# Reading a minibinder's interface with a methyltransferase

The starting design is a helical minibinder of 67 residues, set against a methyltransferase. All structures and binding effects here are computed; none has been measured.

Target sequence: MTSSATPRSSSATRRSLLAGGAMAAVALAAGCKPKQGDSDAAAADAAPEVEGPPEGSLEWAVVGPWRAGDRPRDEFRHPMETLRFFGLQPSMTVVDFWPGSGWYTEIVAPYLKAGKGTYYAALFAVGPGSDPAQGALNTAFEQRFTGDRRLYGNIEITAFGATSGPAAPAGTADLALFMRTLHAWMAAGIVEKAFADAFSALRPGGVLGIEQHRLEADEDQDPAAANGYVQEAFVRQLAAEAGFVFVESSEVNANEADTKDHPFGVETLAPQRLTAPQGQPANPAFDRGPYDAIGESDRMTLKFRKPE

Starting binder: SDEEEAKLIKENPELFGKGFAEIVRLLSSIDFKEETVKKAISKFPGVDVDKVYDFFSSPKVRRLFLR

This is the structural model for those sequences.
Amino acid sequence: MTSSATPRSSSATRRSLLAGGAMAAVALAAGCKPKQGDSDAAAADAAPEVEGPPEGSLEWAVVGPWRAGDRPRDEFRHPMETLRFFGLQPSMTVVDFWPGSGWYTEIVAPYLKAGKGTYYAALFAVGPGSDPAQGALNTAFEQRFTGDRRLYGNIEITAFGATSGPAAPAGTADLALFMRTLHAWMAAGIVEKAFADAFSALRPGGVLGIEQHRLEADEDQDPAAANGYVQEAFVRQLAAEAGFVFVESSEVNANEADTKDHPFGVETLAPQRLTAPQGQPANPAFDRGPYDAIGESDRMTLKFRKPE
Amino acid sequence: SDEEEAKLIKENPELFGKGFAEIVRLLSSIDFKEETVKKAISKFPGVDVDKVYDFFSSPKVRRLFLR
Repeated sequence: MTSSATPRSSSATRRSLLAGGAMAAVALAAGCKPKQGDSDAAAADAAPEVEGPPEGSLEWAVVGPWRAGDRPRDEFRHPMETLRFFGLQPSMTVVDFWPGSGWYTEIVAPYLKAGKGTYYAALFAVGPGSDPAQGALNTAFEQRFTGDRRLYGNIEITAFGATSGPAAPAGTADLALFMRTLHAWMAAGIVEKAFADAFSALRPGGVLGIEQHRLEADEDQDPAAANGYVQEAFVRQLAAEAGFVFVESSEVNANEADTKDHPFGVETLAPQRLTAPQGQPANPAFDRGPYDAIGESDRMTLKFRKPE
Repeated sequence: SDEEEAKLIKENPELFGKGFAEIVRLLSSIDFKEETVKKAISKFPGVDVDKVYDFFSSPKVRRLFLR
């Protein structure tokens, strides 16, 4: 009558479905031989239950073997709960603003491919004088995600920056994603343009989903977000000024262990794991222990809607 | 400098192409070790391992790549 029995009763669903039905079906699976057509006909008519998540489900995309190297961060980021909170559906058009190395792309693109949706990756807008590291990331992202269309589908590559055009065709997106980007846009002076471009890309009634390192409500917001933390009230004001309506917040990505007073700002924490100030080389003597113990930052998770 | 970074990227196209995702994953790994990353970088012929590691480990590049 303990709480352990409750989780294991659902595991009995998983394990007993695997074991009990599979053992009988395995005996009948000898019907792959010519002499076993009679009892195997009933088993073949009732396709064997697959114990993993159904292909094309969000769970399937989250636990996919192609994510093995990145899945260890799921415990800090809660990608299934986050994407469900944003209302992601498999037939959607999604525009992802600055997806970085594609941590969410690995989930969202296969999910949309399986559901006949469309994924737009608005990468760095690079040109003469741009940071070479941005160009390198764009190249690596494109090689990885356009190089495996069987898994990721036909990802649409666009750009976002100070003078960029549309991140997706106007009025076509169901969902726009700002995943840990706001502080970088505030520092670059392009955060208002990001909200305007997302608003333009979204259909009436479309959703803007935001995940961001969260500054305490009683702090003063640095307009450049130099420490990487952004106040929820400031984000809601930016969204409102762009024409969005606030729908809901979630605490799914909260982390009370994050004291938000780290020597190199939020990126002192994993995964960035800074060991030195901007402009200095990494310091191998820096004690990572207290910061790695925090995990990842405390984050707001916000949902906005473009009016109908 | 941007000039030095652009040269480093241009001179190491396989590392910044096929090798990129593995290096970024190792840098962001829960089991991160500097020596593991440098070992992966060293598999590319003619690479200056310490210079490439310093590029990927710089605050700017970590902010861009390890989000």

The binder's first two helices lie along the target helix bearing P132, A136 and A140. Its fifth helix and tail reach between that helix and the target's loops around S101, R180 and Q272. Each mutant is built on the parent, meaning the best design so far, and replaces it only by ranking higher.

## 1. P59S and F65L

Binder P59 rests on target L274 and Q278. Binder F65 touches target A133 and L137, and its backbone hydrogen-bonds to target S101. Does this pair weaken or strengthen predicted binding?

It weakens it greatly, so the parent stays. S59 keeps proline's partners, while L65 holds target S101 and L137 but loses A133, and the binder shifts. Leucine may fill the space less well, though losing proline's rigidity could also matter.

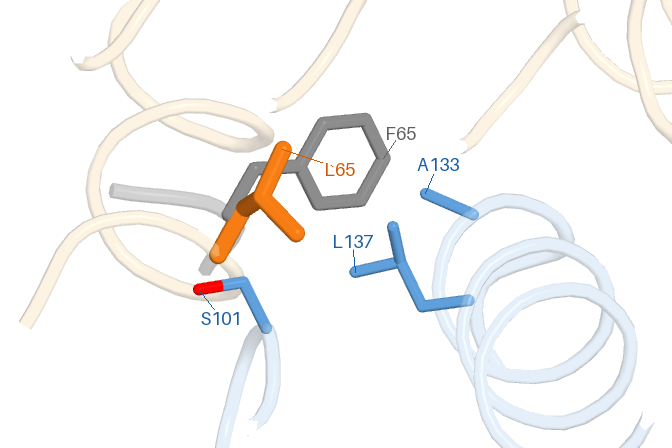
F65L beside target S101, A133 and L137, with the old side chain gray, the new one orange and target residues blue. The close-ups each come from a single predicted structure, whose polar contacts are dashed; some don't hold up in repeat predictions, and the text doesn't count them.

## 2. F20L and F55M

Binder F20 lies against target L137 and A140, and binder F55 against target A133. Is predicted binding better after these substitutions, or not?

Better, yes, and this mutant becomes the parent. L20 touches target A136 and A140, while M55 stays on A133. The binder resettles, bringing its F16, A21 and F56 onto the same target helix. Less bulk may ease the fit against these alanines, but neither substitution can be credited alone.

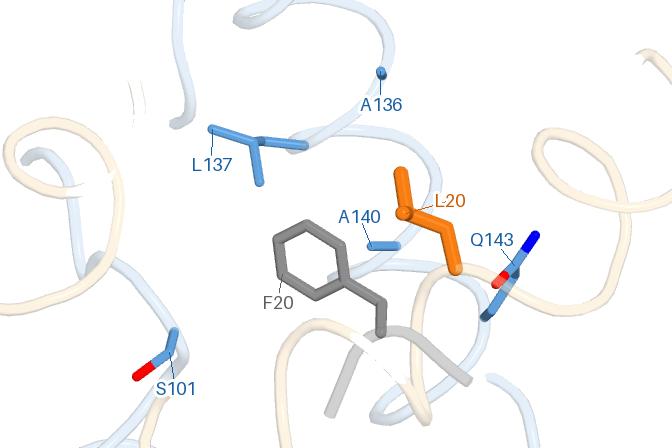
F20L with target S101, A136, L137, A140 and Q143.

## 3. S29L, M55F and F65L

Binder S29 grazes target G69 and R73, M55 touches target A133, and F65 sits on target S101 and L137. Do these substitutions weaken predicted binding?

Yes, they do, and none is kept. L29 meets target G69, F55 covers A133 and A136, and L65 retains phenylalanine's partners. However, binder A21, F56 and V61 lose contacts with the target helix. The recurrence of F65L casts suspicion on it without isolating it.

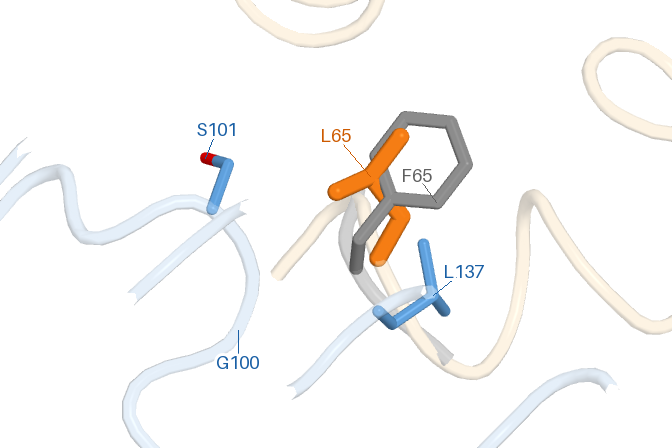
F65L with target G100, S101 and L137.

## 4. L20A, M55F and L66D

Binder L20 touches target A136 and A140, and M55 touches target A133. Binder L66 leans on target P271, with its backbone bonded to target Q272. Is the trio expected to weaken or strengthen binding?

To strengthen it, and all three substitutions pass into the new parent. A20 keeps target A140, F55 and D66 preserve their predecessors' contacts, and binder K18 gains a backbone hydrogen bond to target Q143. A small residue at 20 may let the helices nestle together. Aspartate may suit the target's arginine-rich surroundings, although it forms no salt bridge here. Their separate shares are unknown.

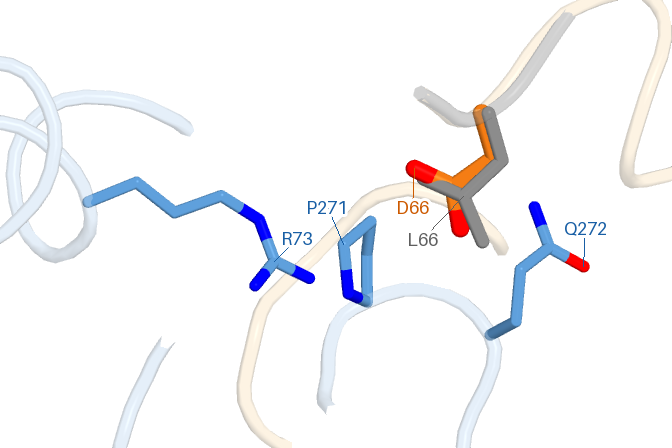
L66D with target R73, P271 and Q272.

## 5. F16W and L64R

Binder F16 touches target A136, while binder L64 nestles among target F124, A133, Q134 and L137. Does the mutant bind better in the model, or not?

No, far worse, and the parent stands. W16 still reaches target A136. R64 forms a salt bridge with target D131 but abandons leucine's whole pocket. An ion pair is probably poor compensation for that nonpolar packing.

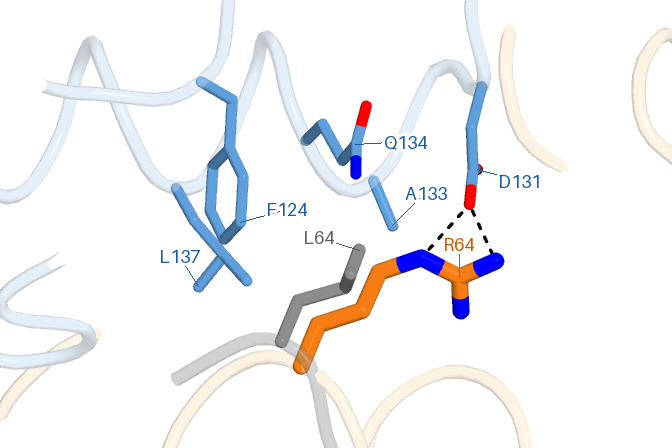
L64R with target F124, D131, A133, Q134 and L137.

## 6. R63Y, L64F and F65Q

Binder R63 forms a salt bridge with target E267 and a hydrogen bond with Q278. Binder L64 fills the pocket by target F124, and F65 lies on target S101 and L137. Does replacing all three weaken computed binding?

Yes, severely, so they are dropped. Y63 touches target H183, A184 and E267 without the charge pairing. F64 reaches target W98 and D131 but leaves L137, and Q65 keeps the backbone bonds to target S101 without packing against it. The binder shifts, suggesting that the new shapes fit the site poorly.

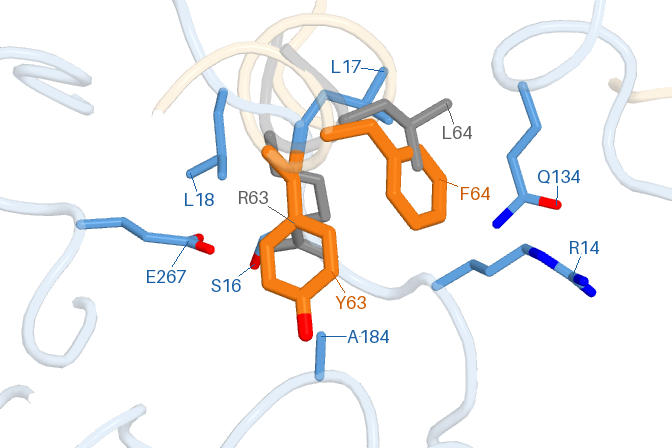
L64F and R63Y with target Q134, A184 and E267, alongside target R14, S16, L17 and L18.

## 7. I9V and K60D

Binder I9 covers target P132 and A136, and binder K60 forms a salt bridge with target D131. Do the substitutions weaken or strengthen modelled binding?

They weaken it sharply, leaving the parent in place. The shorter V9 only brushes target A136. D60 hydrogen-bonds to target Q278 and the G279 backbone, but the salt bridge is gone. Lost packing and reversed charge could both contribute.

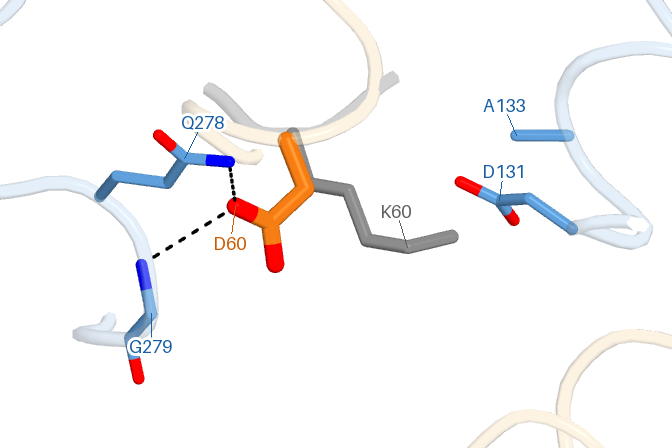
K60D with target D131, A133, Q278 and G279.

## 8. P59F and D66Y

Binder P59 touches target L274. Binder D66 rests on target P271 and bonds through its backbone to Q272. Is predicted binding better with two aromatic rings here, or not?

It is much worse, and neither is kept. F59 adds packing on target Q278, and Y66 on Q272. Yet the binder moves, and its K18 and A21 lose their hold on target Q143. Bulk at one end may pry the other loose.

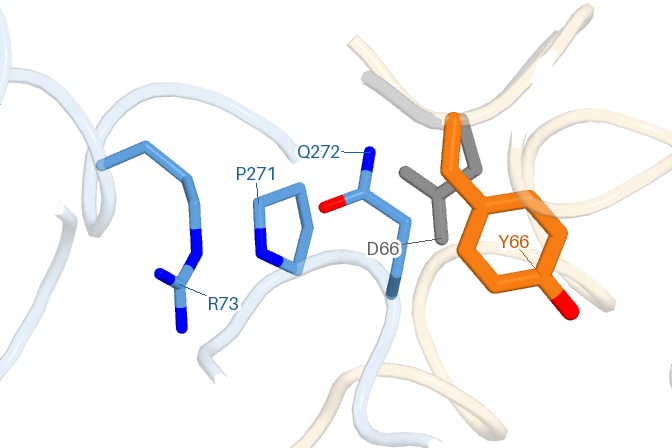
D66Y with target R73, P271 and Q272.

## 9. F16H, K18I and G19L

Binder F16 lies on target A136, the K18 backbone bonds to target Q143, and G19 just skims that glutamine. Are these changes predicted to weaken binding?

Yes, by a wide margin, so the parent remains. Neither H16 nor L19 holds a steady contact, and I18 touches target Q143 without the hydrogen bond. Histidine may be too polar for this spot, and losing glycine may constrain the local backbone.

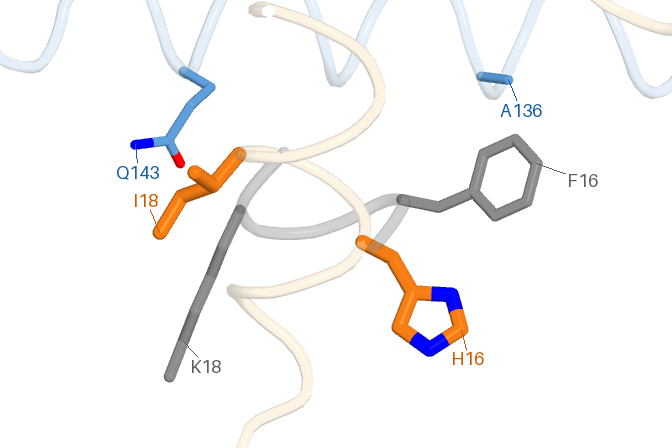
F16H and K18I with target A136 and Q143.

## 10. V24W and R25Y

Binder V24 touches target S101. Binder R25 hydrogen-bonds to the target's W66 backbone and lies against target R144, despite their like charges. Does the pair weaken or strengthen computed binding?

It weakens it considerably and is discarded. W24 moves onto target L137 and A140, and Y25 bonds to the target's G69 backbone. Binder R62 loses a hydrogen bond to target Q272. Any relief of charge repulsion seems outweighed, perhaps by crowding from the rings.

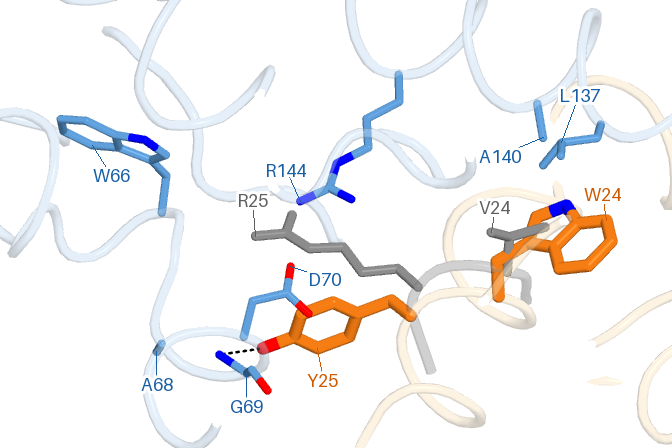
R25Y and V24W with target W66, G69, L137, A140 and R144.

## 11. F55S and V61I

Binder F55 rests on target A133, while binder V61 hardly reaches target A133 and L137. Is binding expected to be better after these substitutions, or not?

No, it falls steeply, and the parent is retained. I61 now meets target A133, but S55 has no lasting contact and binder L64 slips off that alanine. Since higher-ranked designs carry phenylalanine or methionine at 55, this position probably needs nonpolar bulk.

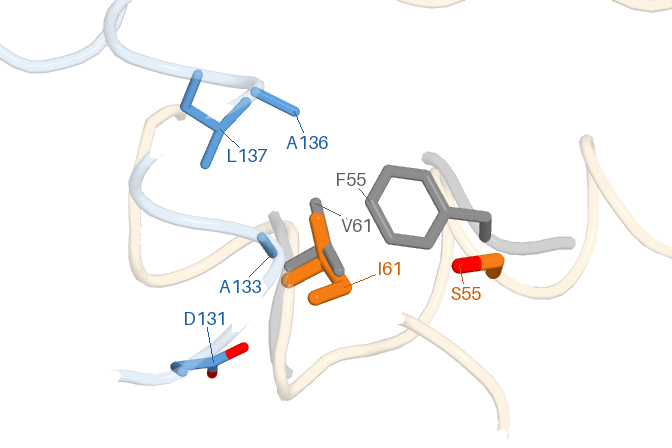
V61I and F55S with target D131, A133, A136 and L137.

## 12. D2Y, K18N and V24H

Binder D2 touches target P132, close to the like-charged D131. The binder's K18 backbone bonds to target Q143, and V24 sits on target S101. Does this set weaken modelled binding?

Yes, heavily, so it is set aside. Y2 spreads over target S130, D131 and P132, N18 keeps the backbone bond, and H24 scarcely meets target S101. Binder D66 even gains salt bridges to target R77 and R180. However, binder F16 and A21 lose packing on the target helix, which may matter more.

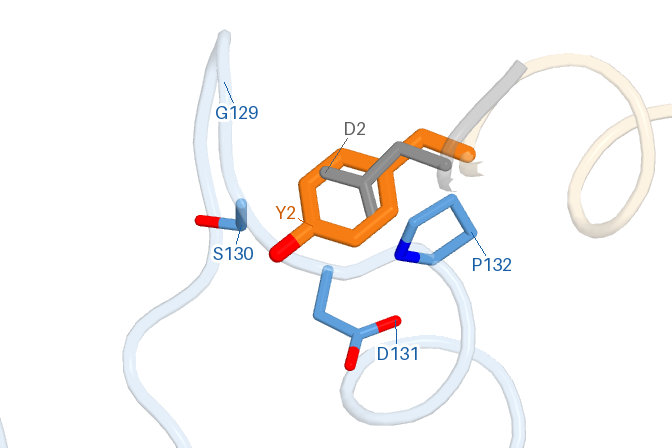
D2Y with target G129, S130, D131 and P132.

## 13. A6I, D66S and R67Q

Binder A6 touches target P132, and D66 contacts target P271 and Q272. Binder R67 lies on target R180, bonding through its backbone to target R77 and R180 and also to the target's W98 and R180 backbones. Do the substitutions weaken or strengthen predicted binding?

They weaken it, and the parent is unchanged. I6 stays on target P132, while S66 keeps the Q272 bond but leaves P271. Q67 retains only the bonds made by its own backbone. The shorter side chains probably anchor the tail less firmly.

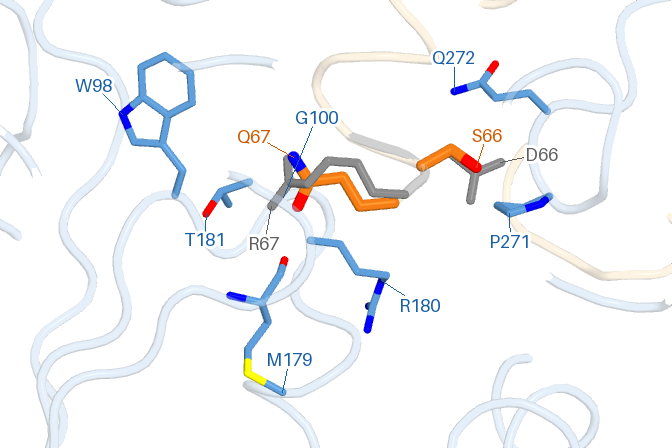
R67Q and D66S with target W98, R180, P271 and Q272.

## 14. G19D, R62N and R63F

Binder G19 skims target Q143, R62 hydrogen-bonds to the target's P271 and Q272 backbones, and R63 engages target E267 and Q278. Is computed binding better after these changes, or not?

It is far worse, and they are not carried forward. The mutant has no reliable predicted placement, so its contacts cannot be read. Removing both arginines' polar links is a plausible cause, but G19D could contribute.

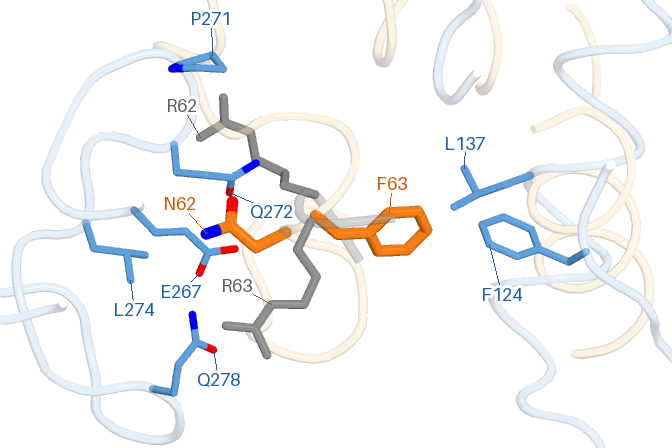
R63F and R62N, with the mutant laid onto the parent's pose, near target E267, P271, Q272 and Q278.

## 15. I9L and F65T

Binder I9 covers target P132 and A136. Binder F65 packs against target S101 and L137, with backbone bonds to S101. Does this pair weaken predicted binding?

Yes, greatly, and the parent holds. L9 keeps isoleucine's partners. T65 keeps the backbone bonds and target L137 but stops packing against S101, and binder R67 loses its bond to target W98. Threonine probably underfills the site, though I9L's effect cannot be separated.

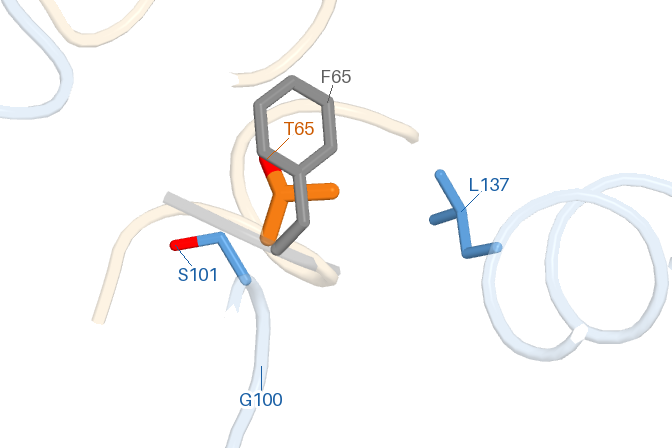
F65T with target G100, S101 and L137.

## What does this target want from a binder?

The best design overall is mutant 4, which has a confidently predicted interface and differs from the start by F20A and L66D.

Final binder: SDEEEAKLIKENPELFGKGAAEIVRLLSSIDFKEETVKKAISKFPGVDVDKVYDFFSSPKVRRLFDR

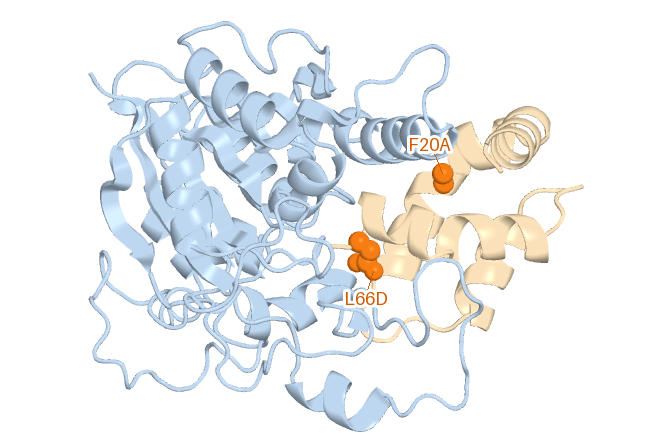
The final complex, with the target pale blue, the binder pale orange and side chains that differ from the start as orange spheres.

Because the substitutions always come in groups, preferences at single positions are inferences. The predictions favor nonpolar cover along the target helix from P132 to A140, supplied by binder I9, F16 and F55, with small side chains at 20 and 21. They favor leucine at binder position 64, in the pocket by target F124, and phenylalanine at 65, against target S101 and L137. Every mutant lacking either ranks below its parent.

Around that core, they favor positive binder residues at 60 and 63, facing target D131 and E267. Arginines at binder 62 and 67 supply hydrogen bonds to the target's backbone, and aspartate at 66 sits well on target P271.

The predictions discourage a charge at binder position 64, a small polar residue at 55 or 65, and aromatic rings at 24, 25, 59 or 66. New local contacts often come with losses elsewhere, so the favored binder keeps its second helix and its tail seated together.